Mutating a minibinder against a Solitalea DinB-like protein

Target, a DinB-like domain-containing protein from Solitalea (possibly a single domain of it): MSQKQQLIKELDAAIKGEPWHGPSLKQILKDISPIDAIKRPIANAHSIAELVLHILAWTEEVSERLEGKSPSDPNRGDWPVLDNTNAENWSRILSELMNAHQILINNIIDFPDGDFDKVVGNDRDAPLGTGISFAEMLHGLAQHHAYHAGQISLLSKFNQ

Starting binder, 64 residues: GYRITDWFVVPSDDDKTAYALAFLEDPDTGRLGFVYAEVPKDASDEEIEAVLEKAAEEYEEENR

In silico complex, binder last:
Amino acid sequence: MSQKQQLIKELDAAIKGEPWHGPSLKQILKDISPIDAIKRPIANAHSIAELVLHILAWTEEVSERLEGKSPSDPNRGDWPVLDNTNAENWSRILSELMNAHQILINNIIDFPDGDFDKVVGNDRDAPLGTGISFAEMLHGLAQHHAYHAGQISLLSKFNQ
Amino acid sequence: GYRITDWFVVPSDDDKTAYALAFLEDPDTGRLGFVYAEVPKDASDEEIEAVLEKAAEEYEEENR
């Protein structure tokens, strides 16, 4: 299995497949109601909706870096908030996440095989995830998905 | 052309509807896509698949 194929498999498993460790984000999220998604049952912790928006934001940023964007915080922000002039609904957020994932995979398919070992940005900046290879960043995004899936799964228990 | 590889249904804010979300792949190009559509909450799998197939046809037309 090529490096590209391995990265695609890991990211796909984390979002919509059967990762080795447990359920995918799709499996965890599909039964969560809009009301439960916006609750904040733990003081000073994010809601399920905020965690999904955070995952979405970084999926978009990583995808744009593969397209040649200079690394920065995601365009929608590190921790996006709901717009006070529009009702953002849960189904739209889930649709955007799944669509962003499909775009990311297309961008990995298009990414030159020889470039996965190239460095993201110039200097190491851990909050931005720079100074590491593109391959390391993409493995890191799969780990980021699993990390926050665990938080989402735990939060979903408050509503059962 | 684009084919549905998987789909699932999520709750909506409306108590009479849900959203069907579908992952697409074009087996000829390997390109991936995504569509969604509003469906009645009590829609059968066949009704959901029909709605999503129509959305996929529209996606194909827009992404040729």

The site is a mostly helical face of the target, met by three binder strands. Binder F8, F23 and F34 gather around target M98, while binder V10 and L21 rest on target L94. Binder D6 and R31 form salt bridges with target K26 and D110, and the third strand makes backbone hydrogen bonds to target Q102 and N106. Every structure and outcome here is computed, and no binding was measured. Each variant is built on, and compared with, the best design so far, called the working design.

1. D6->F/Y19->H makes predicted binding much weaker. On the first strand, phenylalanine lies against target K16 and K26 but cannot keep aspartate's salt bridge to K26. On the second, histidine touches target S91 as tyrosine did. The lost charge pair is a plausible cause, though neither mutation is tested alone.

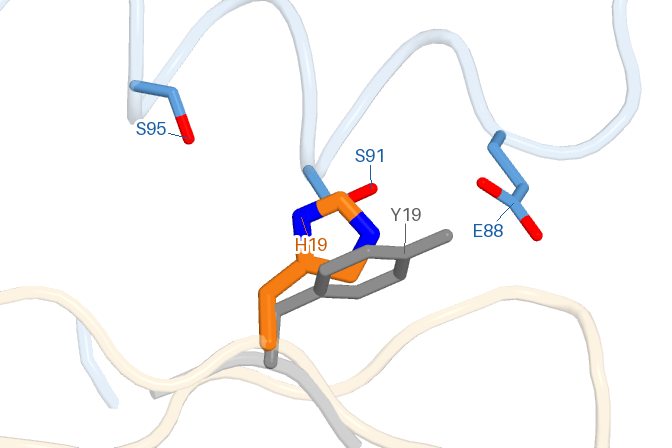
Y19->H near target E88, S91 and S95, with the old side chain gray, the new one orange and target residues blue. In every panel, a dashed line is a polar contact in that particular model; the text goes by what most predictions agree on, which may be fewer bonds.

2. P11->K outperforms the starting design in silico. The loop proline only grazed the target, whereas lysine settles against target D31, I32 and S33 and forms a main-chain hydrogen bond with target K30. Proline has no amide hydrogen to donate, so the benefit may come from the backbone as well as the side chain. K11 enters the working design.

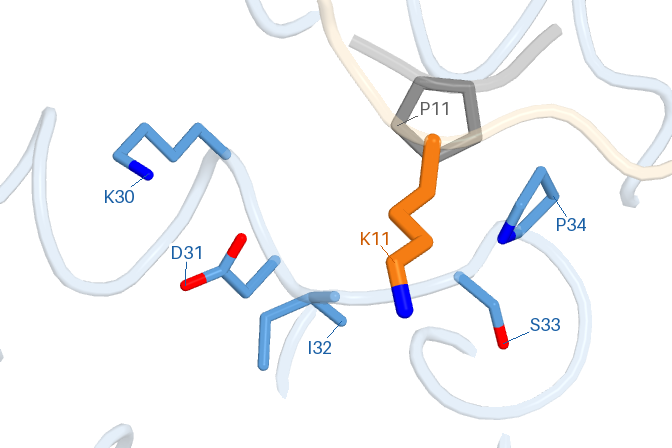
P11->K beside target K30, D31, I32, S33 and P34.

3. With F23->M, predicted binding is weaker. Methionine reaches the same target residues from the second strand, K16, M98 and Q102, but binder F34 loses target Q102 and binder Y36 loses target S95. A rigid ring probably supports the surrounding interface better than a flexible chain.

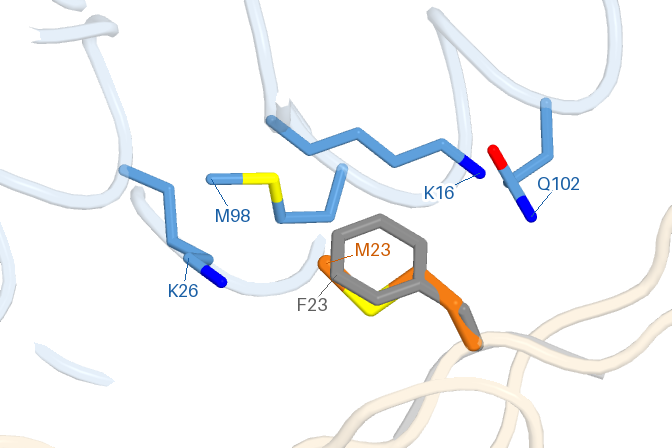
F23->M with target K16, K26, M98 and Q102.

4. K11->Y/F23->T underperforms badly in silico. The model cannot place this variant reliably, so its contacts are unknown. It gives up both the lysine along the target's D31–S33 loop and the ring on target M98, and either loss could matter.

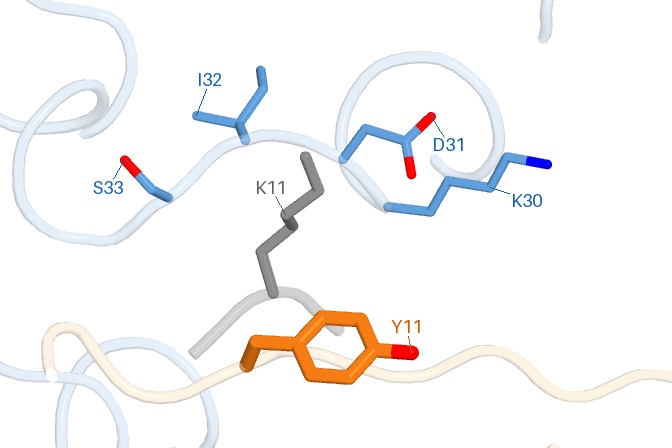
K11->Y near target K30, D31, I32 and S33.

5. For S12->V/F34->I, predicted binding is far weaker. Loop position 12 stays at the fringe of the interface. On the third strand, isoleucine keeps target M98 and N99 but misses S95 and Q102, suggesting that it covers too little of the helix.

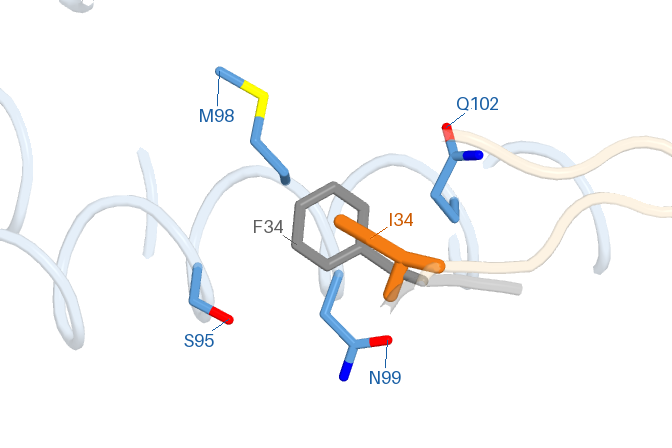
F34->I against target S95, M98, N99 and Q102.

6. F8->Y/D13->E/F34->M underperforms by a wide margin in silico. Tyrosine on the first strand loses target M98, and methionine at 34 loses target Q102. In the loop, glutamate leaves target P34 and I35 and only brushes A87 and E88. Disturbing two rings around M98 may be costly, but the effects cannot be separated.

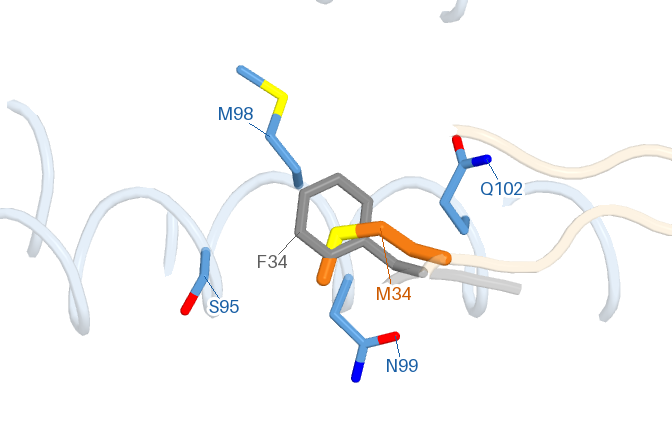
F34->M against target S95, M98, N99 and Q102.

7. L21->W/F23->Y/L32->F gives much weaker predicted binding, and no dependable model of the complex. The original strand residues lay against the target helix running from L94 to I105. All the replacements are larger, so crowding is a reasonable guess.

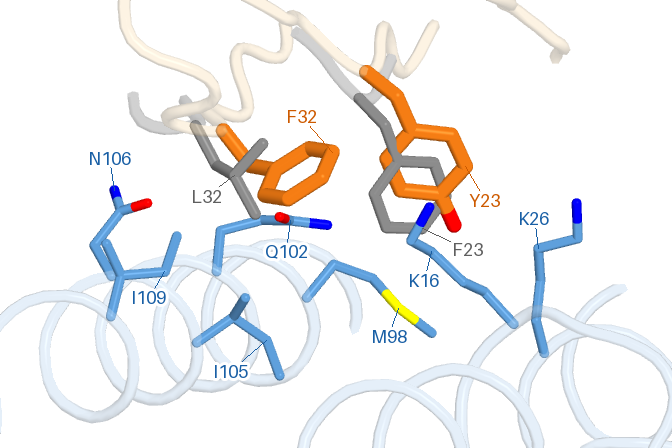
L32->F and F23->Y near target K16, K26, M98, Q102, I105, N106 and I109.

8. D13->V leaves predicted binding about the same. Valine keeps target P34 and trades I35 for A87 and E88, while binder K11 loses target I32. This loop position appears not to need its negative charge. The working design keeps D13.

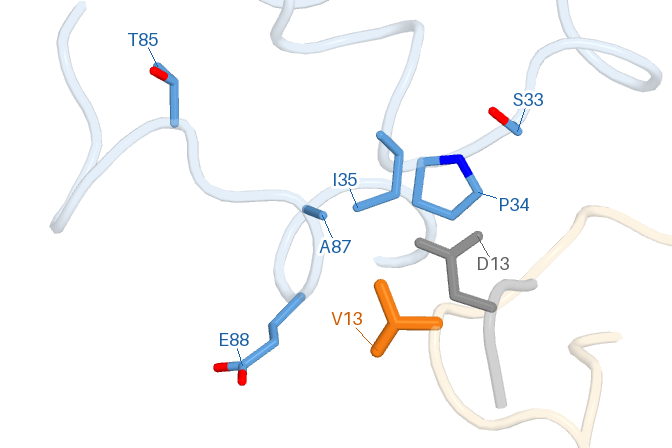
D13->V among target S33, P34, I35, T85, A87 and E88.

9. With D6->R/Y19->H, predicted binding is much weaker, and the binder's placement is uncertain. Arginine replaces the partner of target K26 with a like charge, which could repel it. As in variant 1, however, Y19->H is also present, here replacing a tyrosine that touched target E88 and S91, and may share the blame.

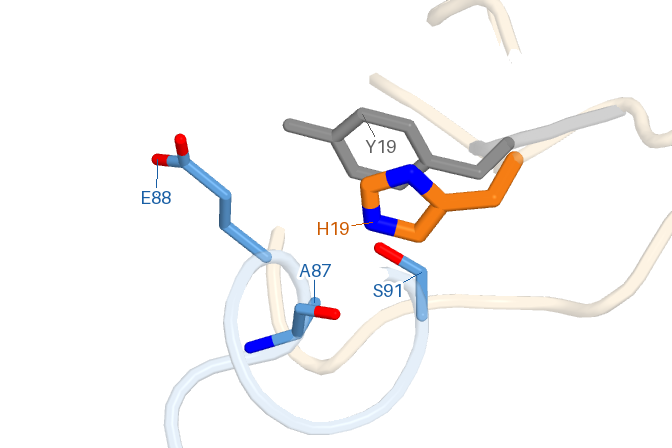
Y19->H near target A87, E88 and S91, with the variant laid onto the earlier design's pose.

10. F8->L/L32->F underperforms in silico. Leucine at 8 keeps target K26 and K30 but loses M98. Phenylalanine at 32 retains the old contacts and adds target I109. That extra reach may not make up for the loss at M98, or the bulk may itself be unhelpful.

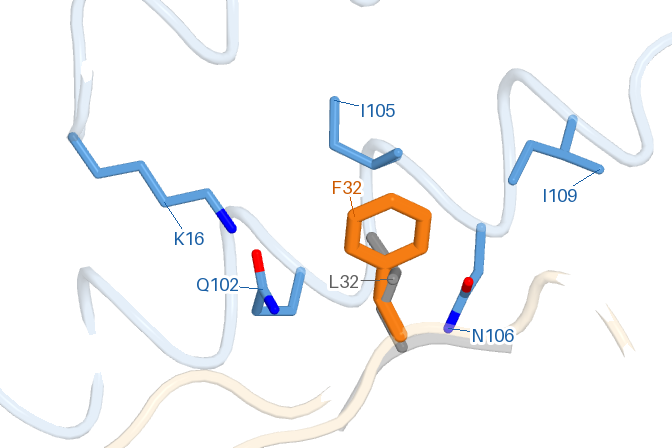
L32->F with target K16, Q102, I105, N106 and I109.

11. L32->A/Y36->D makes predicted binding stronger. Both positions are on the third strand. Alanine still touches target Q102 and I105 and keeps the backbone hydrogen bond to N106, so leucine's bulk seems unnecessary. Aspartate accepts a hydrogen bond from target S95, where tyrosine simply rested. Either mutation could drive the gain, and both join the working design.

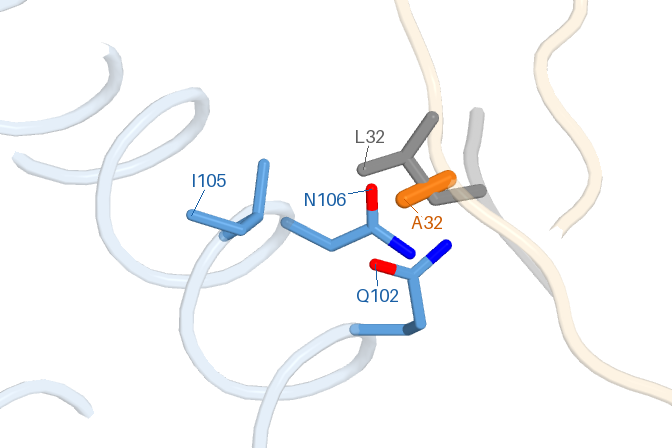
L32->A beside target Q102, I105 and N106.

12. S12->T/D13->A/Y19->A outperforms the working design in silico. Threonine remains peripheral. Alanine at 13 exchanges target P34 and a hydrogen bond to the A87 backbone for contact with E88. Alanine at 19 gives up target A87 and E88 and only skims S91. Meanwhile, binder V10 gains target K30, and binder K11 hydrogen-bonds to the backbone of target D31. Smaller side chains at 13 and 19 may let the loop settle better. All three mutations are carried forward.

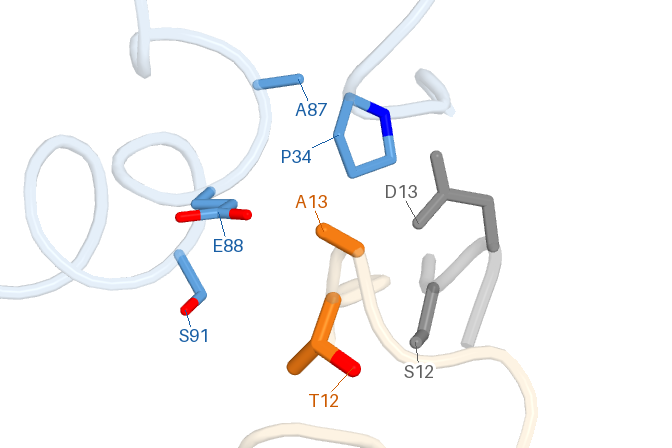
D13->A and S12->T near target P34, A87, E88 and S91, with the old binder laid onto the new pose.

13. After V10->Q/A13->R/G33->N, predicted binding is far weaker. Glutamine on the first strand keeps target S91 and L94 but loses K30, and arginine shifts from target E88 to A87. Asparagine preserves glycine's backbone bond to target Q102. A polar group beside L94 or a new side chain at 33 may fit poorly, but the contacts identify no single cause.

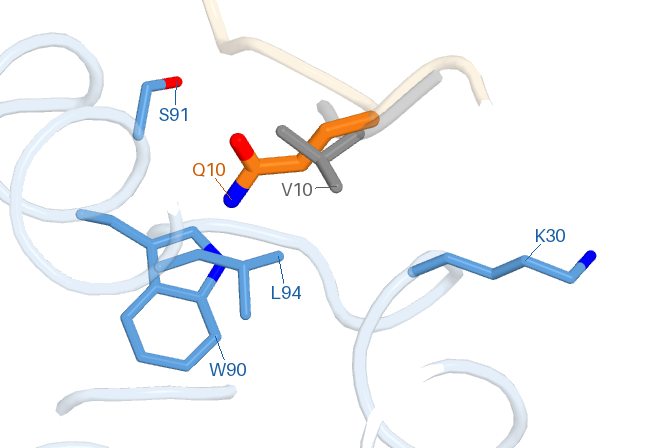
V10->Q with target K30, W90, S91 and L94.

14. F34->I underperforms in silico, this time as a lone mutation. Isoleucine again misses target S95 and Q102. Binder L21 shifts from target L94 to M98, and binder L24 loses its backbone hydrogen bond to target Q102. The broad ring thus seems both to cover the helix and to keep its neighbors in position.

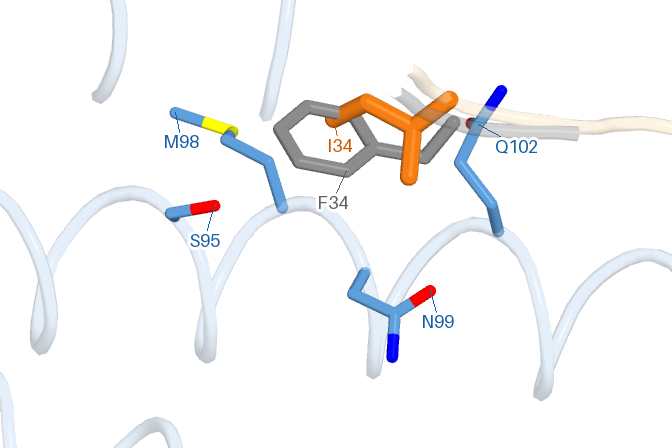
F34->I alone, against target S95, M98, N99 and Q102.

15. Predicted binding is much weaker for F8->M/T12->W/L21->V. Methionine keeps the contacts of F8, and position 12, formerly marginal, gains a backbone hydrogen bond to target S91. But the shorter valine loses target L94, and binder K11 loses target S33 and its bond to D31. Thinner hydrophobic contact and a disturbed loop could both contribute.

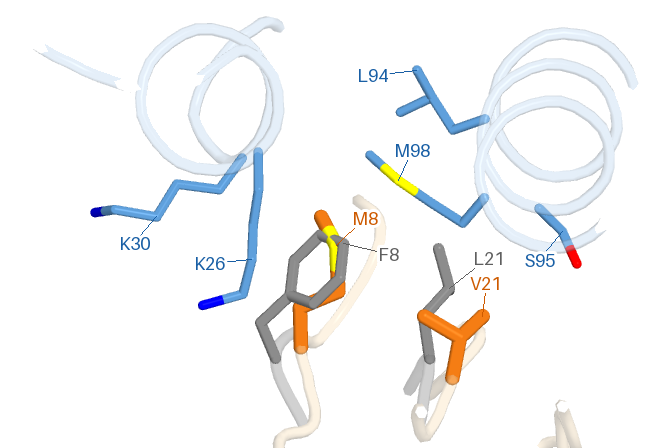
F8->M and L21->V near target K26, K30, L94, S95 and M98.

16. A19->G/G30->Q/A32->I underperforms in silico. Glycine loses a faint contact with target S91, position 30 still only grazes target I109, and isoleucine keeps alanine's contacts. Elsewhere, binder F8, L21 and L24 lose target K30, S95 and Q102, respectively. The sheet may sit differently, though the mutated residues' own contacts explain little.

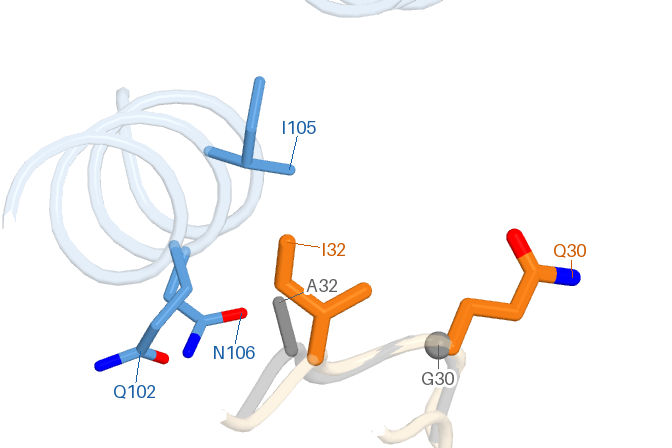
A32->I and G30->Q near target Q102, I105 and N106.

17. R31->D/A32->I/F34->Y yields far weaker predicted binding, with no trustworthy placement on the target. On the third strand, aspartate replaces the arginine that paired with target D110, inviting repulsion. Added bulk at 32 and a hydroxyl on the ring that covered target M98 may also cost something.

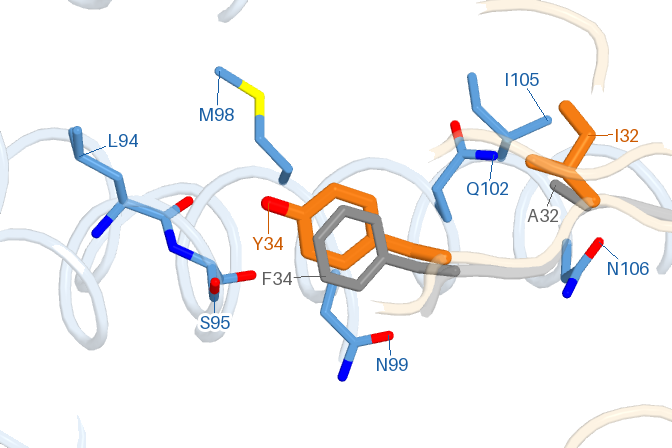
F34->Y and A32->I near target L94, S95, M98, N99, Q102, I105 and N106, with the variant laid onto the earlier design's pose.

The best design overall is variant 12, carrying P11->K/S12->T/D13->A/Y19->A/L32->A/Y36->D. Its predicted binding is far stronger than that of the starting design, and its interface is modelled with confidence.

Final binder: GYRITDWFVVKTADDKTAAALAFLEDPDTGRAGFVDAEVPKDASDEEIEAVLEKAAEEYEEENR

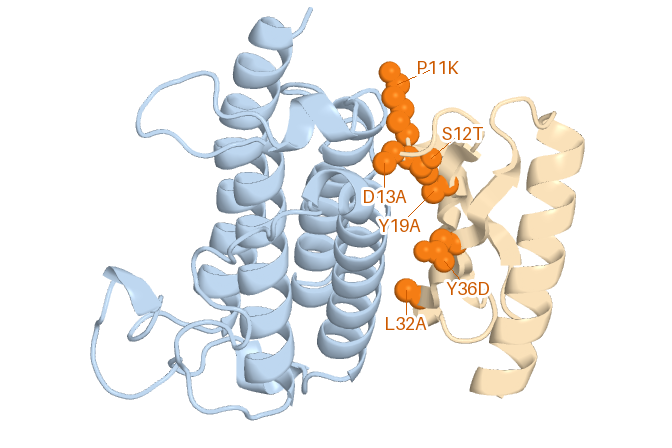
The final complex, with the target pale blue, the binder pale orange and side chains that differ from the start as orange spheres.

The predictions favor a hydrophobic center, with binder F8, F23 and F34 around target M98, and binder V10 and L21 over target L94. The evidence is clearest for phenylalanine at 23 and 34, where single replacements weaken predicted binding. At the edges, they favor lysine over proline at binder position 11, along the target's D31–S33 loop. They are also consistent with keeping binder D6 opposite target K26 and binder R31 opposite target D110, although neither is tested alone.

Within combined mutations, the predictions favor alanine at binder positions 13, 19 and 32, and aspartate at 36 to accept a hydrogen bond from target S95. Binder G33 and A32 bond through their backbones to target Q102 and N106, and appear to need no extra bulk. The changes to avoid, by these predictions, are trading the central rings for aliphatic side chains, reversing the flanking charges, and enlarging several strand residues at once.